# Side-chain edits in a minibinder against a bacterial acyltransferase

Target, a bacterial acyltransferase: METLPKRIQKFVALYYPDARIRKIALKYNHVIMGEGSYSNPGVVASAASAAPVIIGKNVSIAPNVCFITQSEPNNSHILKNNKYVSKYLIKKNSIVVEDDAWIGANVTILPGIHIGKGAIVGAGAVVITDVEEFSVYAGIPAKKIRTIK

Starting binder: MSEKTRKQIIKLFIPLILEATEEEVKEEGKGMSEEEKKQRRKELLKEFTKTAIPWILMIWRFLESQ

Predicted complex (target, then binder):
Amino acid sequence: METLPKRIQKFVALYYPDARIRKIALKYNHVIMGEGSYSNPGVVASAASAAPVIIGKNVSIAPNVCFITQSEPNNSHILKNNKYVSKYLIKKNSIVVEDDAWIGANVTILPGIHIGKGAIVGAGAVVITDVEEFSVYAGIPAKKIRTIK
Amino acid sequence: MSEKTRKQIIKLFIPLILEATEEEVKEEGKGMSEEEKKQRRKELLKEFTKTAIPWILMIWRFLESQ
């Protein structure tokens, strides 16, 4: 169970109206954003210090983006002890978003994903593979639909 | 008792405000004099504190109702 101060920091990271304050609260929740990067409200991270979300400079993050660097079936007596699940499905890897990327609203990004410089991820996408620089990806699962340059 | 809880909530917001202020001064202040940075710091502290007060009060009232 998280302590009361950590729960308040997560609440601030989600809902505080000033993006500059949310950015600091997000840092305490292992989402580290570089210079000129800000997020809209509703950004959720399932992250840890060992598997952070690292966001470069001048990145735009629309509302309700979900970063998952780690997840596991904590409450399942069957799945958490399953050899296949533990070997292949439970992942703990940082996420990297390079400079100048634009992540649309309601995007979900899975563990270990790298989003390239100047990439655009369309709203509602589920990103399960790396996103090439200067490209537009969209859909479920997200796929490349064009090159921007 | 209620004052003690309010002070605890304020203590959680102080580092958020201070860190946000210093990050913004660092980013904006490239090319600024030290006097210009000092003035900008004051402006940001006033702004962040003003906007935090309703949130501190809202959280305080919620916790007092528990």

All structures and binding outcomes described here were computed from models of the complex, and none was measured.

## Helix 1 against the target's helices and R20

In round 1, with L12→A + F13→D, the binder was predicted to hold the target less firmly. A12 still reached target P5 and I8, but D13 only grazed target I8 and V12, whereas F13 had rested against V12 and Y16. Replacing an aromatic ring with a carboxylate beside nonpolar residues was a plausible cost, although the edits were not separated. The starting design remained the template.

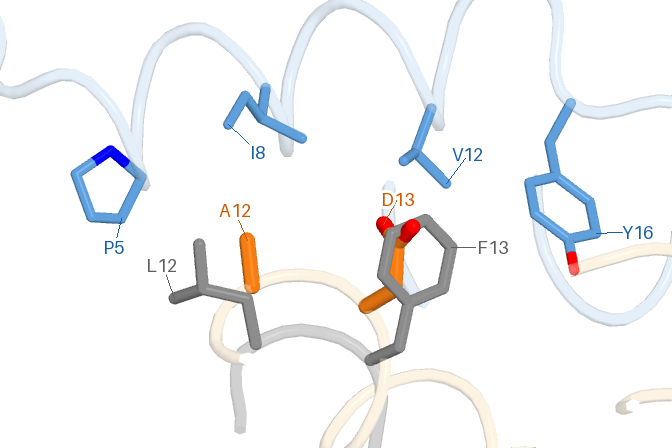
L12→A + F13→D near target P5, I8, V12 and Y16, with old side chains in gray, new ones in orange and target residues in blue. In every panel, a dashed line is a polar contact in that particular model; a bond that most other predictions lack is treated as absent in the text.

In round 2, E24→T improved predicted recognition of the target. E24 had lain against target R20 and hydrogen-bonded to target Y38, while threonine merely brushed R20. The lost contacts did not explain the gain, though a small neutral group may have suited this edge better than an acid. The variant became the template.

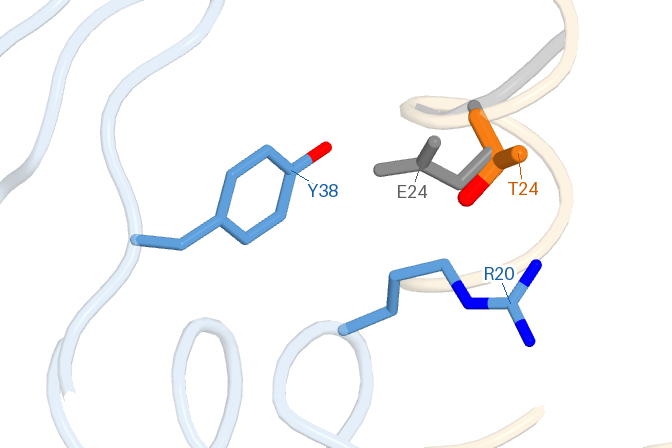
E24→T with target R20 and Y38.

In round 3, Q8→W was expected to weaken the complex. Glutamine had only skimmed target L4. Tryptophan settled against target P5, but binder L12 lost its own contact there, suggesting that the bulky ring displaced existing packing. The edit was dropped.

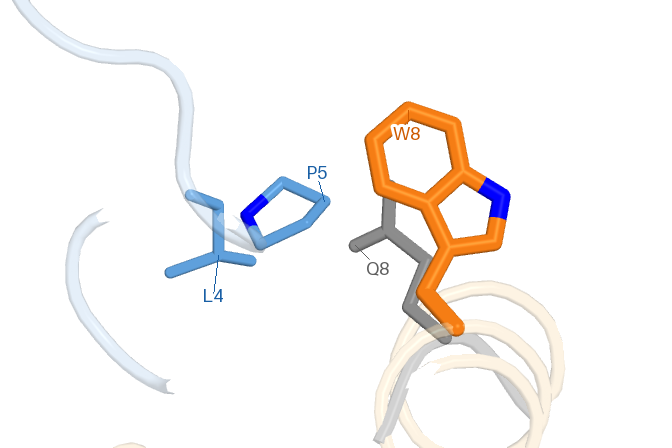
Q8→W with target L4 and P5.

In round 4, under T24→D, modelled binding was worse. Aspartate formed a salt bridge with target R20, and binder E23 gained one with target K23. Nevertheless, threonine had now outperformed both acidic residues, perhaps because the cost of stripping water from a carboxylate here exceeded the return. T24 was retained.

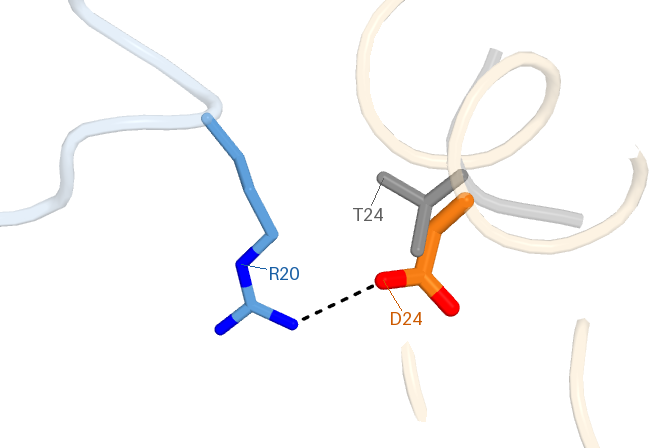
T24→D with target R20.

In round 5, the predicted hold of the L12→F + E19→L variant was neither firmer nor looser than the template's. Position 12 exchanged target P5 and I8 for L4, Q9 and V12, while binder F13 lost V12. L19 kept the contact with target I24 but could not reproduce glutamate's salt bridge to K27 or hydrogen bond to Y28. Gains and losses may have cancelled, and neither edit was kept.

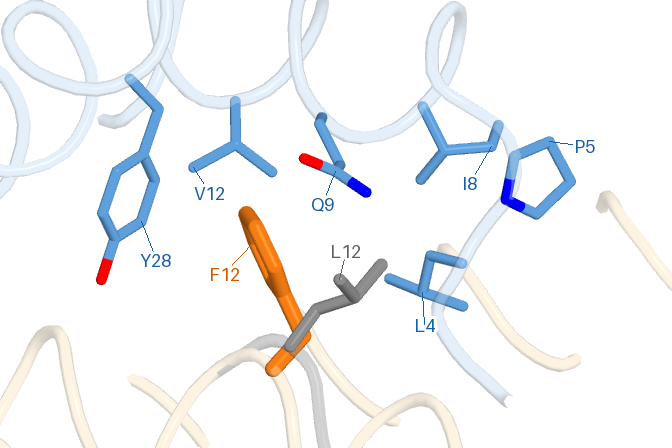
L12→F with target L4, P5, I8, Q9, V12 and Y28.

## Helix 1 and the loop that follows it

In round 6, P15→R + K30→H was predicted to benefit binding. Arginine, like proline, made only glancing contact with target Y28, and histidine gave up lysine's salt bridge to target E35. Elsewhere, binder Q8, I9 and E19 gained packing against target P5, I8 and Y28, respectively, while binder L16 lost Y28. Removing a mid-helix proline may have let helix 1 seat better, but this round could not apportion the credit. Both edits entered the template.

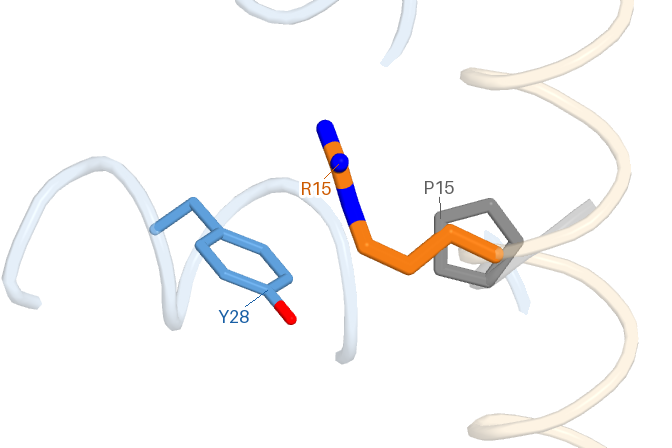
P15→R with target Y28.

In round 7, with E19→D, the modelled binder held the target about as firmly as before. The shorter acid preserved the contact with target I24 and the hydrogen bond to Y28, but lost the K27 salt bridge and the packing against Y28. Binder L16 regained that ring, and binder R15 hydrogen-bonded to target Q9, possibly compensating. E19 stayed.

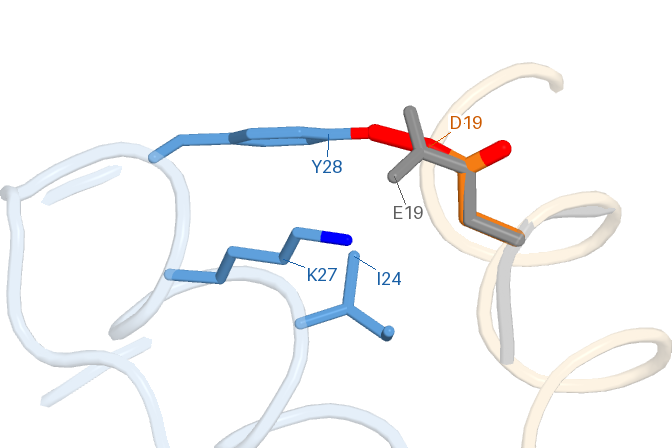
E19→D with target I24, K27 and Y28.

In round 8, Q8→A + I10→V left predicted recognition essentially unaltered. Alanine reduced the contact with target P5 to a light touch, and neither residue at position 10 engaged the target consistently. Both positions appeared to tolerate smaller side chains, but the edits were not adopted.

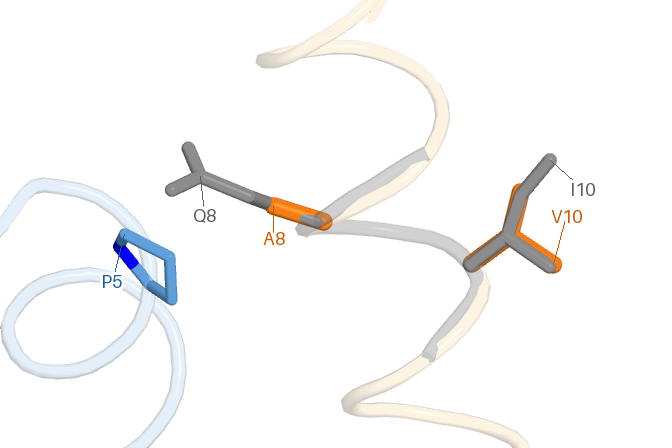
Q8→A + I10→V with target P5.

In round 9, K11→D was expected to leave the complex much as it was. Neither side chain made lasting contact with the target, which probably explained why reversing the charge mattered so little. The template kept K11.

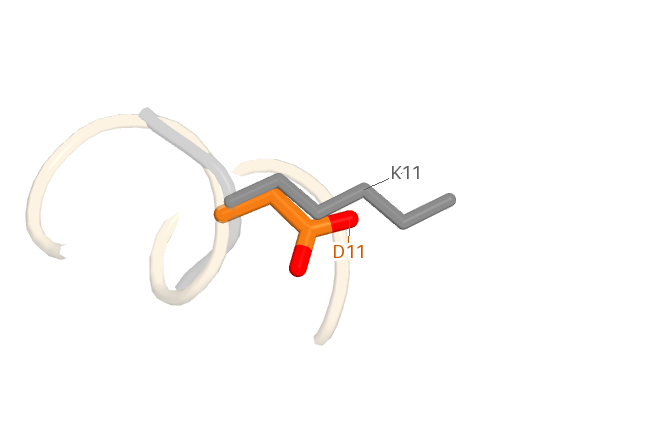
K11→D, with no target residue close enough to be drawn.

## The aromatic patch and the loop edge

In round 10, under T5→V + W55→I, computed binding was largely unaffected. Position 5 stayed at the fringe of target L4. On helix 2, tryptophan had spanned target F11, Y15, Y16 and P17, whereas isoleucine covered only Y16 and P17, and binder A52 lost its backbone hydrogen bond to Y16. A smaller hydrophobic group thus seemed adequate in this pairing. The template was unchanged.

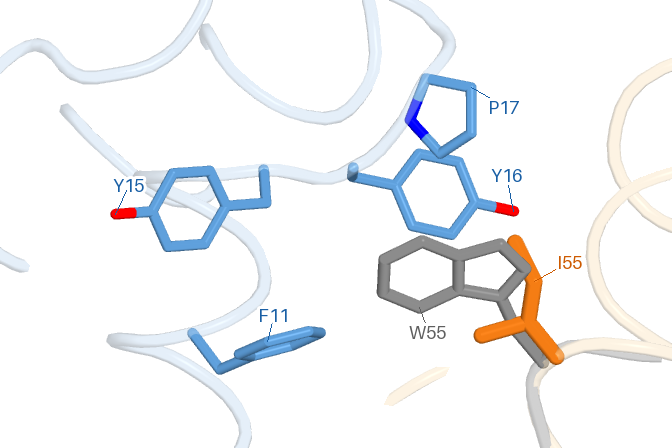
W55→I with target F11, Y15, Y16 and P17.

In round 11, the K26→G + H30→K variant had a predicted hold comparable to the template's. Glycine removed a faint contact with target E35, K30 restored the salt bridge to it, and binder E23 paired with target K23. Since lysine returned without evident penalty, P15→R seemed the likelier source of the round 6 gain, although K26→G clouded the comparison. Neither edit was carried forward.

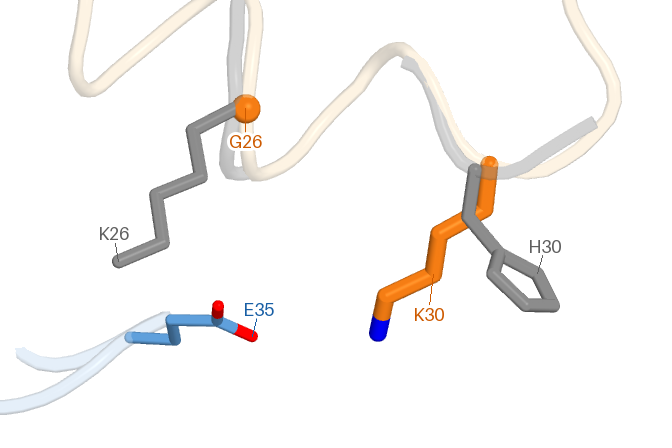
K26→G + H30→K with target E35.

## Helix 1 along target I24 and Y38

In round 12, L16→V was predicted to be detrimental to binding. Leucine had nestled against target I24 and A25, while valine touched I21 and I24 and no longer reached A25. The shorter, β-branched residue probably filled this hydrophobic site less well, and it is also less favorable in a helix. L16 was retained.

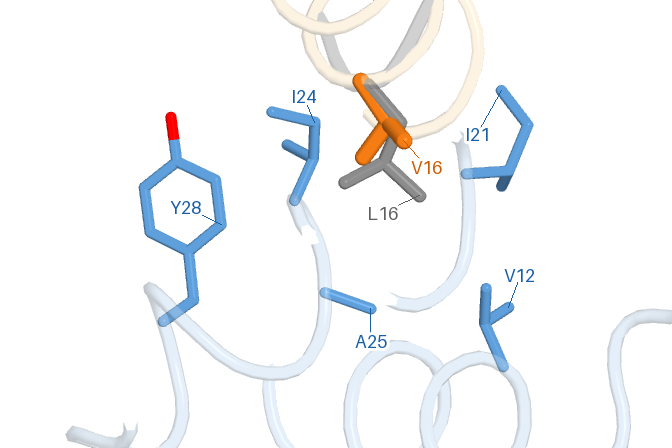
L16→V with target V12, I21, I24, A25 and Y28.

In round 13, with E19→D + E27→T, the binder was expected to hold the target about as firmly as the template did. D19 behaved as in round 7. Binder E27 had formed a salt bridge with target K23, lain against E35, and hydrogen-bonded to Y38 and the G36 backbone; threonine only skirted E35, G36 and Y38. Binder E23 took over the K23 salt bridge, which may have offset the loss. The pair was set aside.

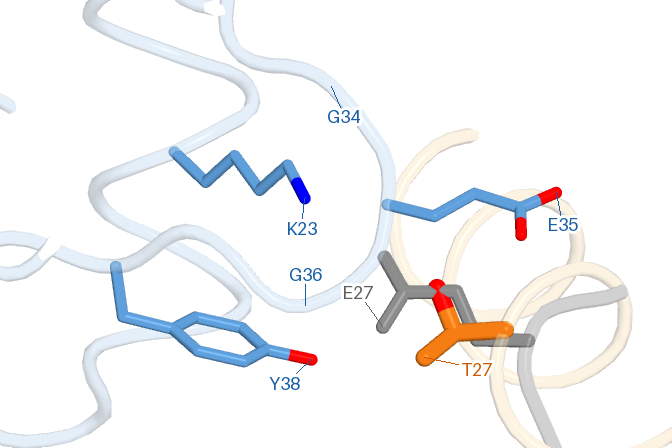
E27→T with target K23, G34, E35, G36 and Y38.

## Helix 2 against target Y16 to I21

In round 14, predicted recognition deteriorated with L12→M + F48→Q. Methionine touched target I8 and Q9, as leucine had in this template. Glutamine kept contact with target I21 and hydrogen-bonded to D18, but lost phenylalanine's packing against R20. An aromatic face can cover both an arginine and a nonpolar neighbor, so its removal was the more likely cause, though it was not tested alone. Both edits were discarded.

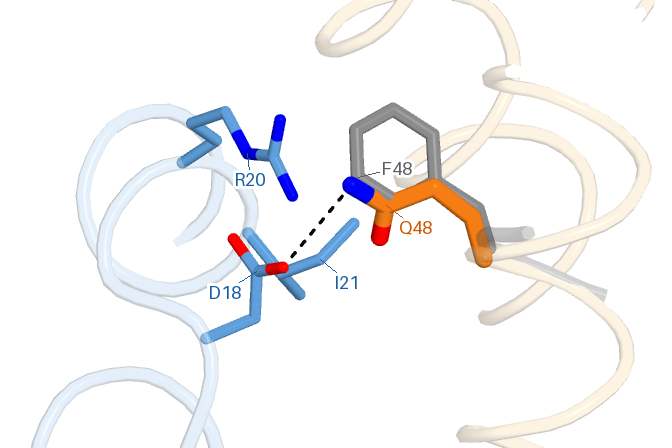
F48→Q with target D18, R20 and I21.

In round 15, L44→A + A52→G was expected to weaken the complex. A44 lost leucine's marginal contact with target R20, and G52 retained the backbone hydrogen bond to target Y16. These small differences did not account for the result; glycine may have loosened helix 2, or the smaller residue at 44 may have reduced its support. The template stood.

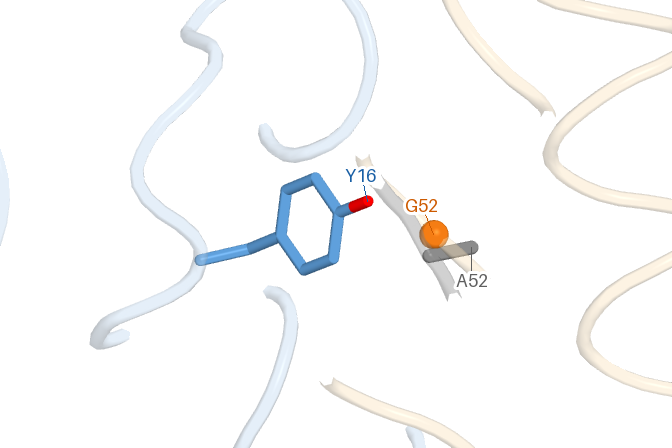
A52→G with target Y16.

In round 16, under F48→M + A52→E, modelled binding was far worse. Methionine kept target R20 but lost I21. Glutamate added packing against target Y16 and I21 and a further hydrogen bond to Y16, yet brought its negative charge close to target D18. Binder W55 also lost target F11 and Y15. Crowding and repulsion at position 52 may have compounded the loss of the ring at 48, but the contributions were not resolved. The pair was rejected.

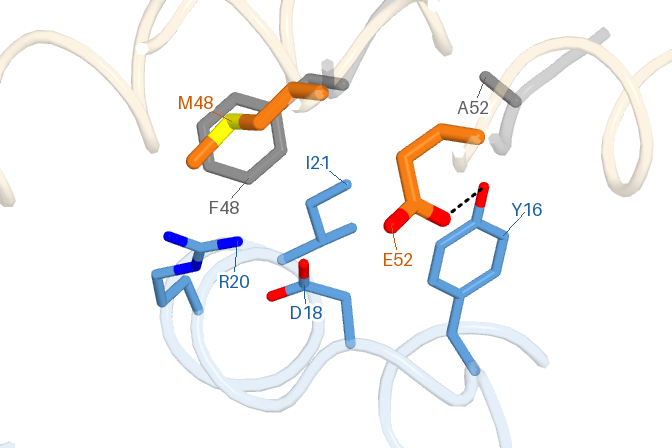
F48→M + A52→E with target Y16, D18, R20 and I21.

## What the target favors

The best design overall was the template established in round 6, carrying P15→R + E24→T + K30→H. It was predicted to bind far better than the starting design, and its interface was modelled with confidence.

Final binder: MSEKTRKQIIKLFIRLILEATEETVKEEGHGMSEEEKKQRRKELLKEFTKTAIPWILMIWRFLESQ

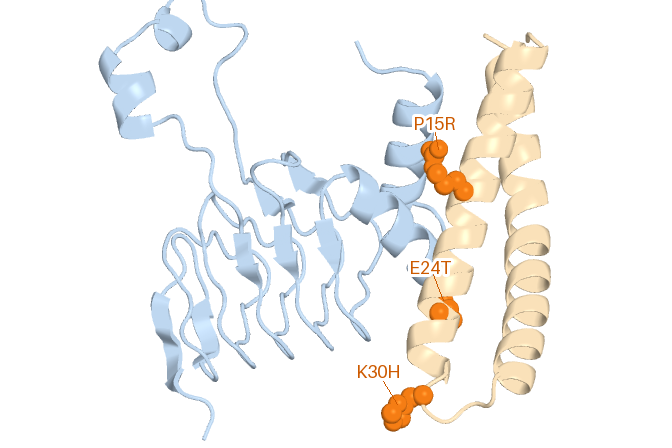
The final complex, with the target in pale blue, the binder in pale orange and side chains that differ from the start as orange spheres.

The predictions favored a hydrophobic interface shared between the binder's helices. On helix 1, L12 lay against target I8 and Q9, F13 against V12 and Y16, and L16 against I24 and A25. On helix 2, F48 covered target R20 and I21, A52 sat close to Y16, and W55 spanned the patch around Y15 and Y16, where isoleucine was also tolerated. The evidence for leucine at 16 came from a single edit, whereas that for aromatic residues at 13 and 48 and alanine at 52 came from paired edits.

At the edges, the models preferred small, neutral threonine at binder position 24 and, probably, a residue more compatible with a helix than proline at 15. The salt bridges from binder positions 19, 27 and 30 appeared dispensable, and added ion pairs did not reliably improve predicted binding. The predictions argued against an acid at 24, tryptophan at 8 and valine at 16. Less directly, they also disfavored an acid at 13, removal of the ring at 48, and either glycine or glutamate at 52.